Designing a minibinder for a Bacillus dafuensis MmcQ/YjbR family protein

A lone tyrosine stands among the leucines and glutamates of a mostly helical site on our target, an MmcQ/YjbR family DNA-binding protein from Bacillus dafuensis. Nobody has measured binding here; every structure and outcome comes from computational prediction.

The target: MTSKKTIQSEIGLYGIEKVREISMKFPEVDEKVDSFGHTSFRVKDKPFVMMGEKEGQSSLAIKTLPTTQEILLLLDGFFKTPYIGQHGWTSLIIDQDINWKEIEGYILEAYLRTAPKRLCKVVSEELNIL

Our starting binder, 86 residues long: MPISFEELLEAKNPDALLEFFREQLRKAKGSPKLRAFYRAMIRALKEFRELARARGSLNEKLDPEEQLAARRLRRWFRIYYRLQRQ

Here is the predicted structure of the unmutated complex.
């Protein structure tokens, strides 16, 4: 009797590593695995990205702004995150074709909408890219 | 066609870009995806304009919130190209 819901697939572990590389650049980010086996990255204990795996298929959920979600849902491969999608959570299935530079932009947005304003100012002032 | 952060800053305000996207919205009859995109772009430009008005000028150094709004607009231009097939 083990929790087999944790992310174990090769593509899922690859996805976690990429999301960790992106998310841990931001201040005061913690990684947590919950009782359902989902890996989340959090600021002040509030998640801005969540990852899970079901039947070998690994997904990434990003807490996008509702206006960003509206746009992403026009693209193939993005869908409302089950149960919480009405709050802006938008998901995609992780595969070898993910453009991580684009995903980085969505994760940054998710962090900034979740973090307190003090931390948002720190991150924004550290960005050289506009 | 893509707008950059520098181009938005040099325009001093987004009114010319708003007119451009309003025209694109009018032309996009029969394409729900393009209409949804143009509405989102118009909304984002209005938000950026309101931030600039609250400060009194787009010519001043953009604060972090304004910089992030400009980055969001740049990402949406890239999505525009992906929605158009060439």
């Amino acid at each position: 009797m083990t929790s087999k819901k944790t992310i174990q697939s090769e593509i899922g572990l690859y996805g976690i590593e990429k999301v960790r590389e992106i998310s841990m650049k931001f201040p005061e980010v913690d990684e947590k695995v919950d009782s359902f086996g989902h890996t989340s990255f959090r600021v002040k204990d509030k998640p801005f990205v969540m990852m899970g795996e079901k039947e070998g298929q690994s997904s990434l959920a990003i807490k996008t702004l509702p206006t960003t979600q509206e746009i992403l849902l026009l693209l193939d491969g993005f869908f409302k995150t089950p149960y919480i999608g009405q709050h802006g959570w938008t998901s995609l299935i992780i595969d070898q074709d993910i453009n991580w530079k684009e995903i980085e932009g969505y994760i940054l947005e998710a962090y900034l909408r979740t973090a307190p304003k003090r931390l948002c100012k720190v991150v924004s002032e550290e960005l050289n890219i506009l | 066609m893509p707008i950059s952060f520098e181009e938005l800053l040099e325009a001093k305000n987004p009114d010319a870009l708003l007119e451009f996207f309003r025209e694109q919205l009018r032309k996009a009859k029969g394409s729900p995806k393009l209409r949804a995109f143009y509405r989102a772009m118009i909304r984002a430009l209005k938000e950026f304009r309101e931030l600039a008005r609250a400060r009194g000028s787009l010519n001043e150094k953009l604060d972090p919130e304004e910089q992030l709004a400009a980055r969001r607009l740049r990402r949406w231009f890239r999505i525009y190209y992906r929605l158009q097939r060439q």

Each round makes substitutions in the best binder so far, which we call the baseline.

1. If I may ask, does L68I+R75A loosen the binder's hold? Yes, the predicted hold is reduced, and we keep the start. In binder helix 4, a leucine changes its branching and an arginine loses its charge. Neither design can be placed reliably on the target, so contacts cannot tell us why.

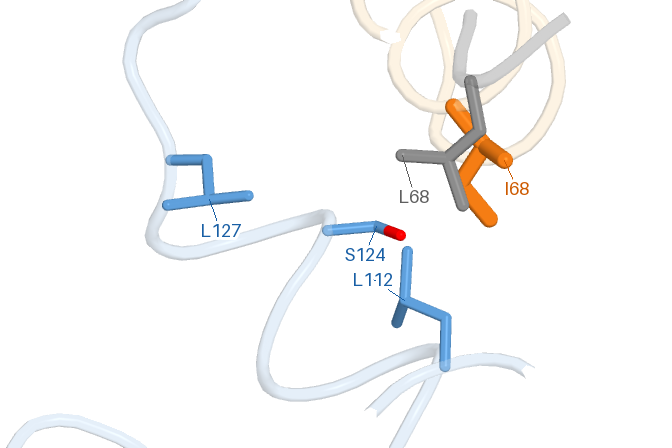
L68I near target Leu112, Ser124 and Leu127, with the old side chain gray, the new one orange and target residues blue. These views use one predicted model apiece and draw its polar contacts as dashes; the text counts only contacts that most of the models share.

2. Is L68W+R75E a gain in affinity? No, predicted affinity falls, and the start stays. The same positions now receive a bulky ring and a reversed charge, but again we have no dependable structure to explain the result.

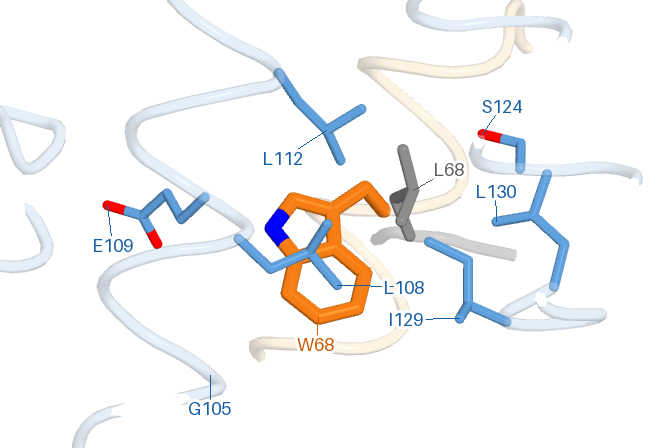
L68W with target residues including Leu108, Glu109 and Leu112.

3. What is the effect of L68M+R74E on predicted binding? Neutral, so the baseline stands. This variant does settle into place, with binder Met68 against target Leu112, Ser124 and Leu127, while binder Glu74 finds no lasting partner. Flexible methionine plausibly suits that greasy patch, yet the pair brings no clear gain.

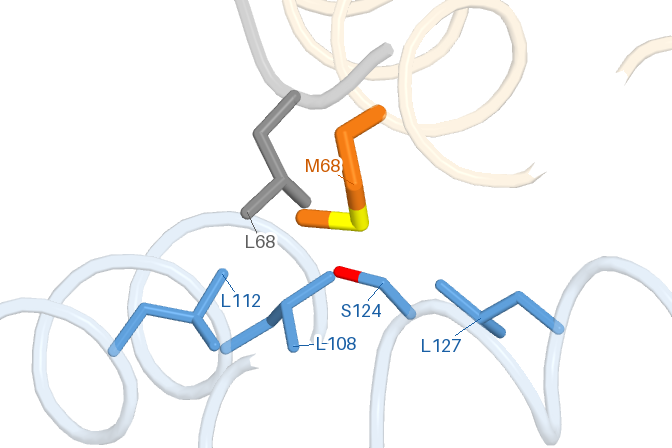
L68M with target Leu108, Leu112, Ser124 and Leu127.

4. Would F20Y+Q67K compromise the hold? Unlikely; it is predicted to tighten, and this becomes the baseline. The binder now has a defined position, its Lys67 in helix 4 hydrogen-bonding to the backbone of target Leu127 and lying against target Leu127 and Ile129. Binder Tyr20, in helix 2, makes no consistent contact. Lysine looks the likelier contributor, though the substitutions are not tested separately.

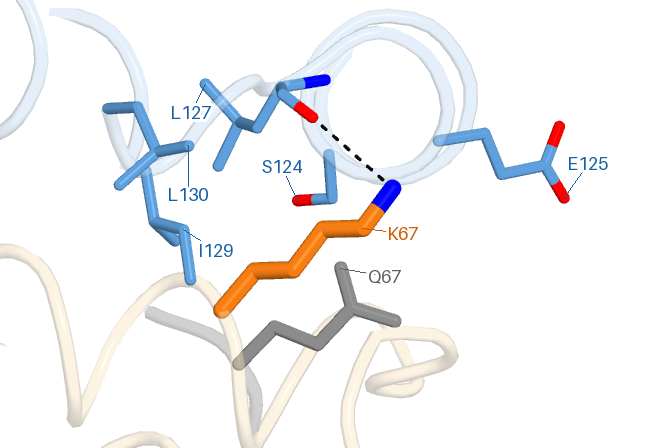
Q67K with target residues including Glu125, Leu127 and Ile129.

5. Could K67E+R71L weaken the interaction? Yes, the predicted loss is large, and we discard the pair. In the baseline, binder Lys67 and Arg71 hydrogen-bond to the target backbone at Leu127 and Asn128, respectively. Neither new side chain can donate such a bond, which may be why the binder's placement becomes uncertain.

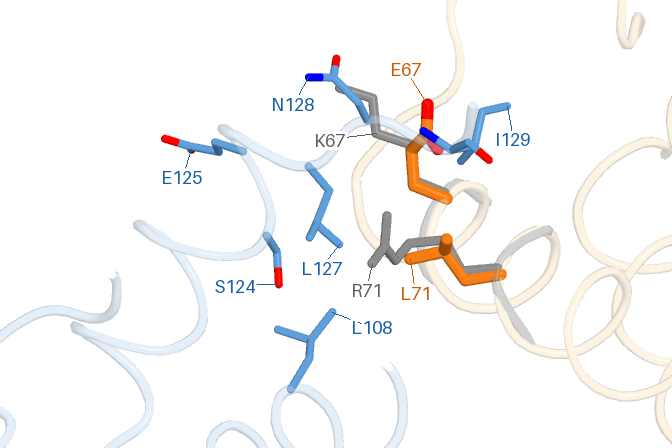
K67E+R71L laid onto the earlier pose, near target Leu127, Asn128 and Ile129.

6. Where does A40G+A70S land relative to the baseline? Far below it in the prediction, with no reliable docking. Binder Ala40, in helix 3, ordinarily meets target Ile71, and binder Ala70, in helix 4, meets target Ile129. Glycine removes a methyl group and serine adds polarity, so both could erode nonpolar packing and destabilize their helices.

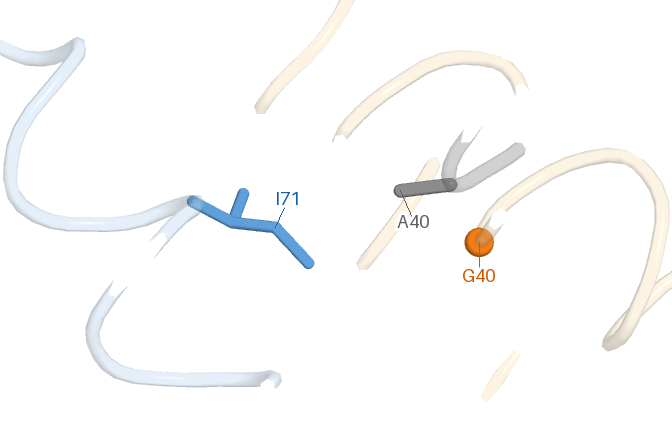
A40G beside target Ile71.

7. And does P64K+I79W reduce the binder's grip? Yes, the modelled grip drops sharply, and no clear arrangement survives. Along baseline helix 4, Pro64 rests on target Ser124 and Glu125, and Ile79 on target Ile71 and Leu75. Tryptophan may be too large there, although losing the proline could also matter.

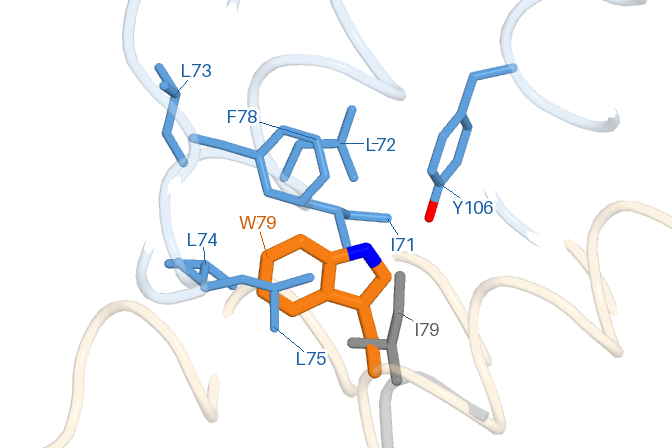
I79W laid onto the earlier pose, near target Ile71, Leu75 and Tyr106.

8. Does L68F+R82H gain affinity? No, expected affinity is much lower, and the docking is uncertain. In the baseline, binder Leu68 sits against target Leu112 and Leu127, while binder Arg82 forms a salt bridge with target Glu102. A rigid ring may fit poorly, and shorter, mostly neutral histidine is unlikely to preserve that bridge.

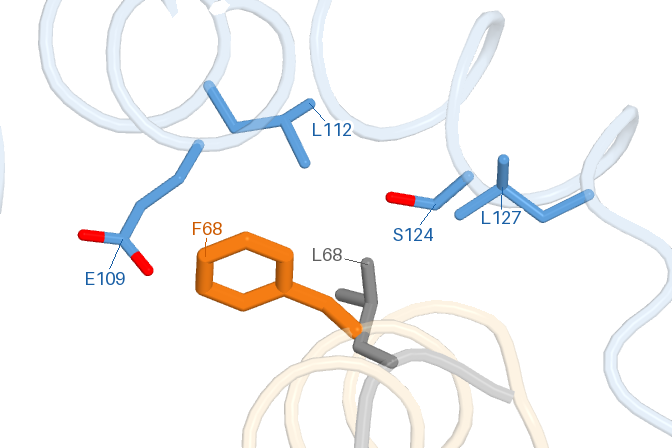
L68F with target Glu109, Leu112, Ser124 and Leu127.

9. What does L9E+L62Q do to computed binding? Negative, so we leave it behind. Binder Leu9, in helix 1, leans on target Ile129, which the binder's loop residue Leu62 just grazes. Their polar replacements keep neither contact. Binder Arg43 gains a salt bridge to target Glu70, and binder Trp76 reaches target Thr67, but apparently these do not compensate.

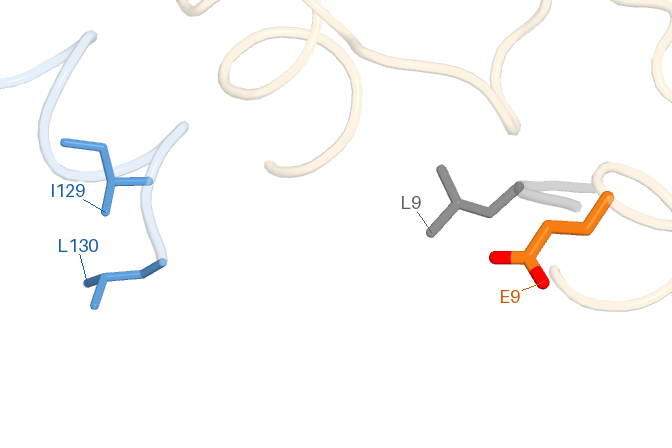
L9E near target Ile129 and Leu130.

10. Would A36L+L83E compromise the hold? Yes, severely in the model, which no longer places the binder with confidence. Baseline Ala36, in helix 3, brushes target Glu70, and baseline Leu83, in helix 4, covers target Leu75. Crowding at the first position, or a charge against leucine at the second, could explain the loss.

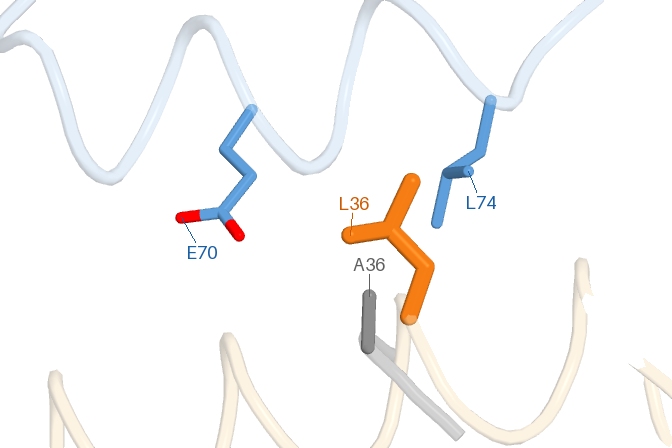
A36L near target Glu70 and Leu74.

11. Could P64H+L68S weaken the interaction? Yes, it is predicted to, and the baseline stays. Packing by the binder's proline and leucine gives way to glancing contacts, His64 with target Lys121 and Ser124, and Ser68 with target Leu112. Binder Arg75 gains contact with target Glu109, while binder Lys67 stops packing against target Leu127. Serine is probably too small and polar for this patch.

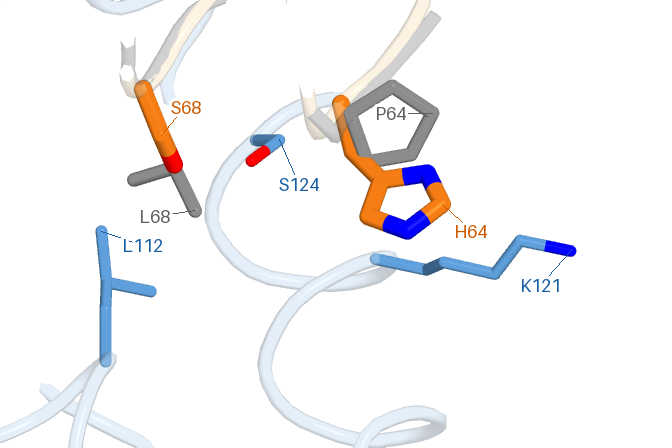
P64H+L68S with target Leu112, Lys121 and Ser124, the old binder laid onto the new pose.

12. Where does R74V+I79F fall against the baseline? Far below it, as computed, and without a trustworthy placement. Baseline Arg74 only skims target Ile129 and Leu130, whereas baseline Ile79 nestles against target Ile71 and Leu75. A second setback with an aromatic at binder position 79 suggests limited room, though neither round isolates it.

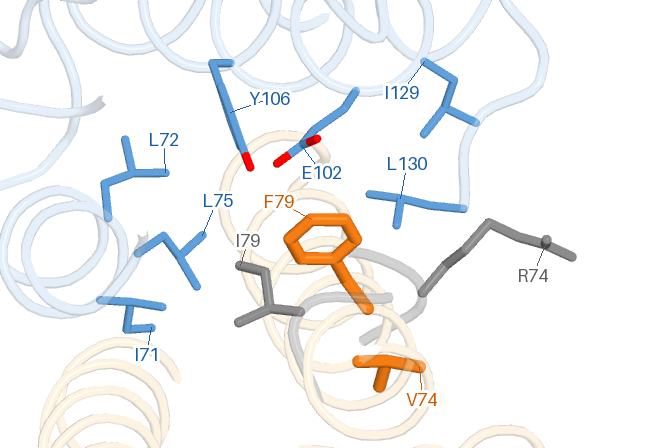
R74V+I79F with target residues including Ile71, Leu75, Ile129 and Leu130.

13. May I ask whether S4T+W76Y loosens the hold? No, the predicted hold becomes far firmer, and we carry both forward. Binder position 4, in a loop, has no stable contact before or after. In binder helix 4, Tyr76 keeps tryptophan's packing on target Thr68 and Ile71, adds target Thr67, and hydrogen-bonds to both backbone and side chain of target Thr68. A smaller ring bearing a hydroxyl seems well matched to this partly polar spot. Elsewhere, binder Arg43 pairs with target Glu70 and binder Arg72 meets target Leu65, while helix 4 gives up packing on target Leu127.

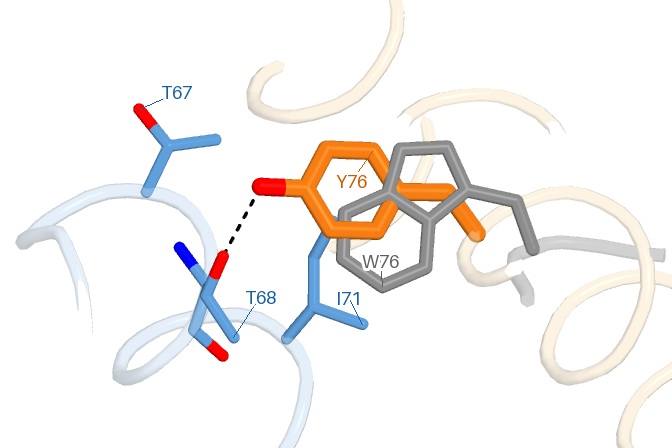
W76Y with target Thr67, Thr68 and Ile71.

14. Is K33R+R43M an affinity gain? No, modelled affinity falls steeply, and we drop the pair. In binder helix 3, Lys33 touches target Leu74 and hydrogen-bonds to its backbone. Arg33 loses that bond, lies along target Glu70, Leu73 and Leu74, and takes over the Glu70 salt bridge that binder Met43 cannot make. The binder shifts, gaining contacts at target Leu127 and Ile129 but losing some at Leu65, Ile71 and Leu112. Which residue supplies a bridge may therefore matter.

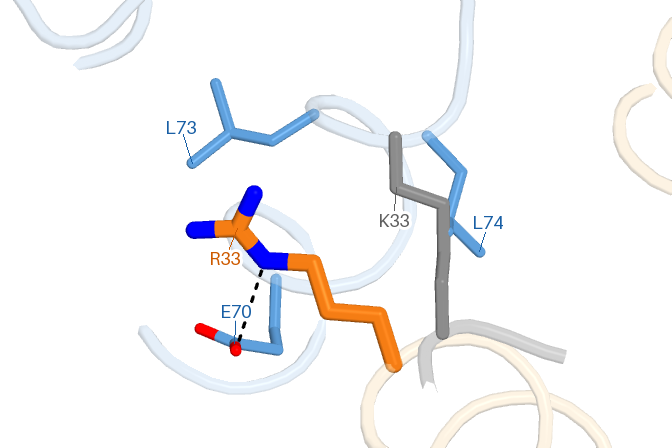
K33R with target Glu70, Leu73 and Leu74, the old binder laid onto the new pose.

15. What word describes the predicted effect of K67A+I79V? Positive, making this the baseline. Binder Val79 keeps isoleucine's contacts with target Ile71 and Leu75, perhaps fitting more easily. Binder Lys67, by now hydrogen-bonded to target Asn128, becomes an alanine with no persistent contact. The lysine is thus dispensable in this setting, though contacts alone do not explain the gain.

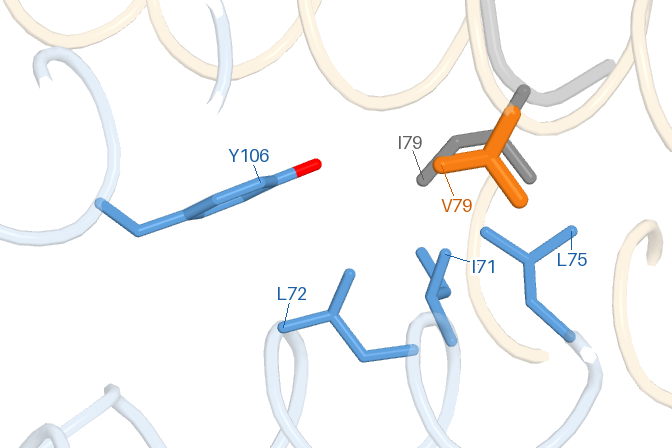
I79V with target Ile71, Leu72, Leu75 and Tyr106.

16. Would L62V+P64I compromise the hold? Unlikely; the predicted hold stays about the same, and we keep the baseline. Binder position 62 has no regular partner either way, and binder Ile64 touches target Ser124 more lightly than proline does. Binder Glu60 gains a salt bridge to target Lys121 but approaches the like charge of target Glu125, while binder Leu68 leaves target Ser124. These changes may cancel.

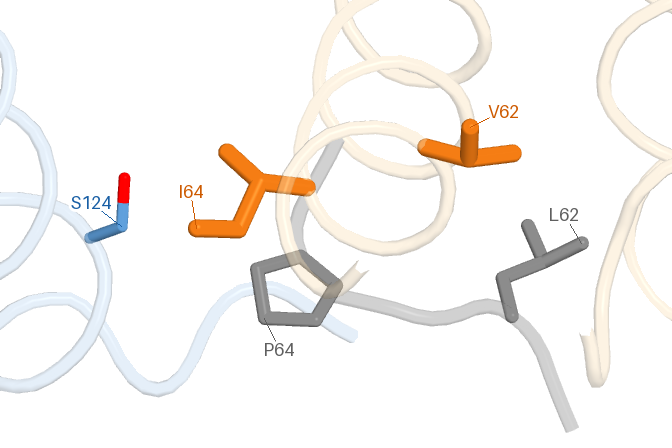
L62V+P64I near target Ser124, the old binder laid onto the new pose.

17. Could A44T+R75F weaken the interaction? Yes, greatly in the prediction, leaving no convincing complex. Baseline Ala44, in helix 3, does not engage the target, but baseline Arg75 lies across target Gly105 and Tyr106 and pairs with target Glu109. Phenylalanine cannot supply that charge, a plausible cause, although threonine might also disturb its helix.

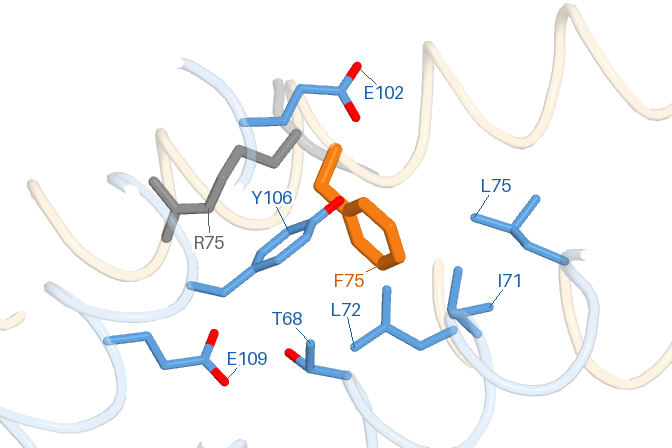
R75F with target residues including Ile71, Tyr106 and Glu109.

The best design overall comes from round 15 and is predicted to bind far better than the start. It carries S4T+F20Y+Q67A+W76Y+I79V.

Its sequence: MPITFEELLEAKNPDALLEYFREQLRKAKGSPKLRAFYRAMIRALKEFRELARARGSLNEKLDPEEALAARRLRRYFRVYYRLQRQ

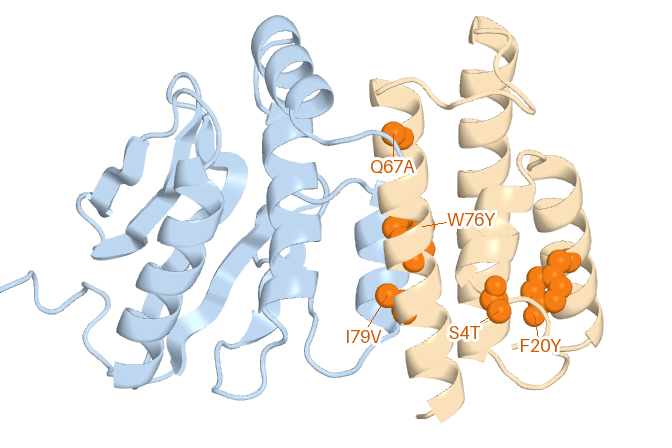
The final complex, target pale blue and binder pale orange, with side chains that differ from the start as orange spheres.

So what does this target want? The predictions favor a nonpolar face on binder helices 3 and 4, where Ala36, Phe37, Ala40, Val79 and Leu83 cover target Ile71, Leu74 and Leu75. Beside it, they favor binder Tyr76, which both packs and hydrogen-bonds at target Thr68. Farther along, binder Arg72 lies on target Leu65, and a medium-sized nonpolar residue at binder position 68 meets target Leu112.

Around that face, they favor positive charges, with binder Lys33, Arg43, Arg75 and Arg82 pairing with target Asp76, Glu70, Glu109 and Glu102, respectively. Because substitutions come in pairs, advice on single positions remains inference. Still, the predictions argue against removing those charges, putting aromatic rings at binder positions 68 or 79, replacing the small alanines at 36 and 40, or making the nonpolar contacts polar.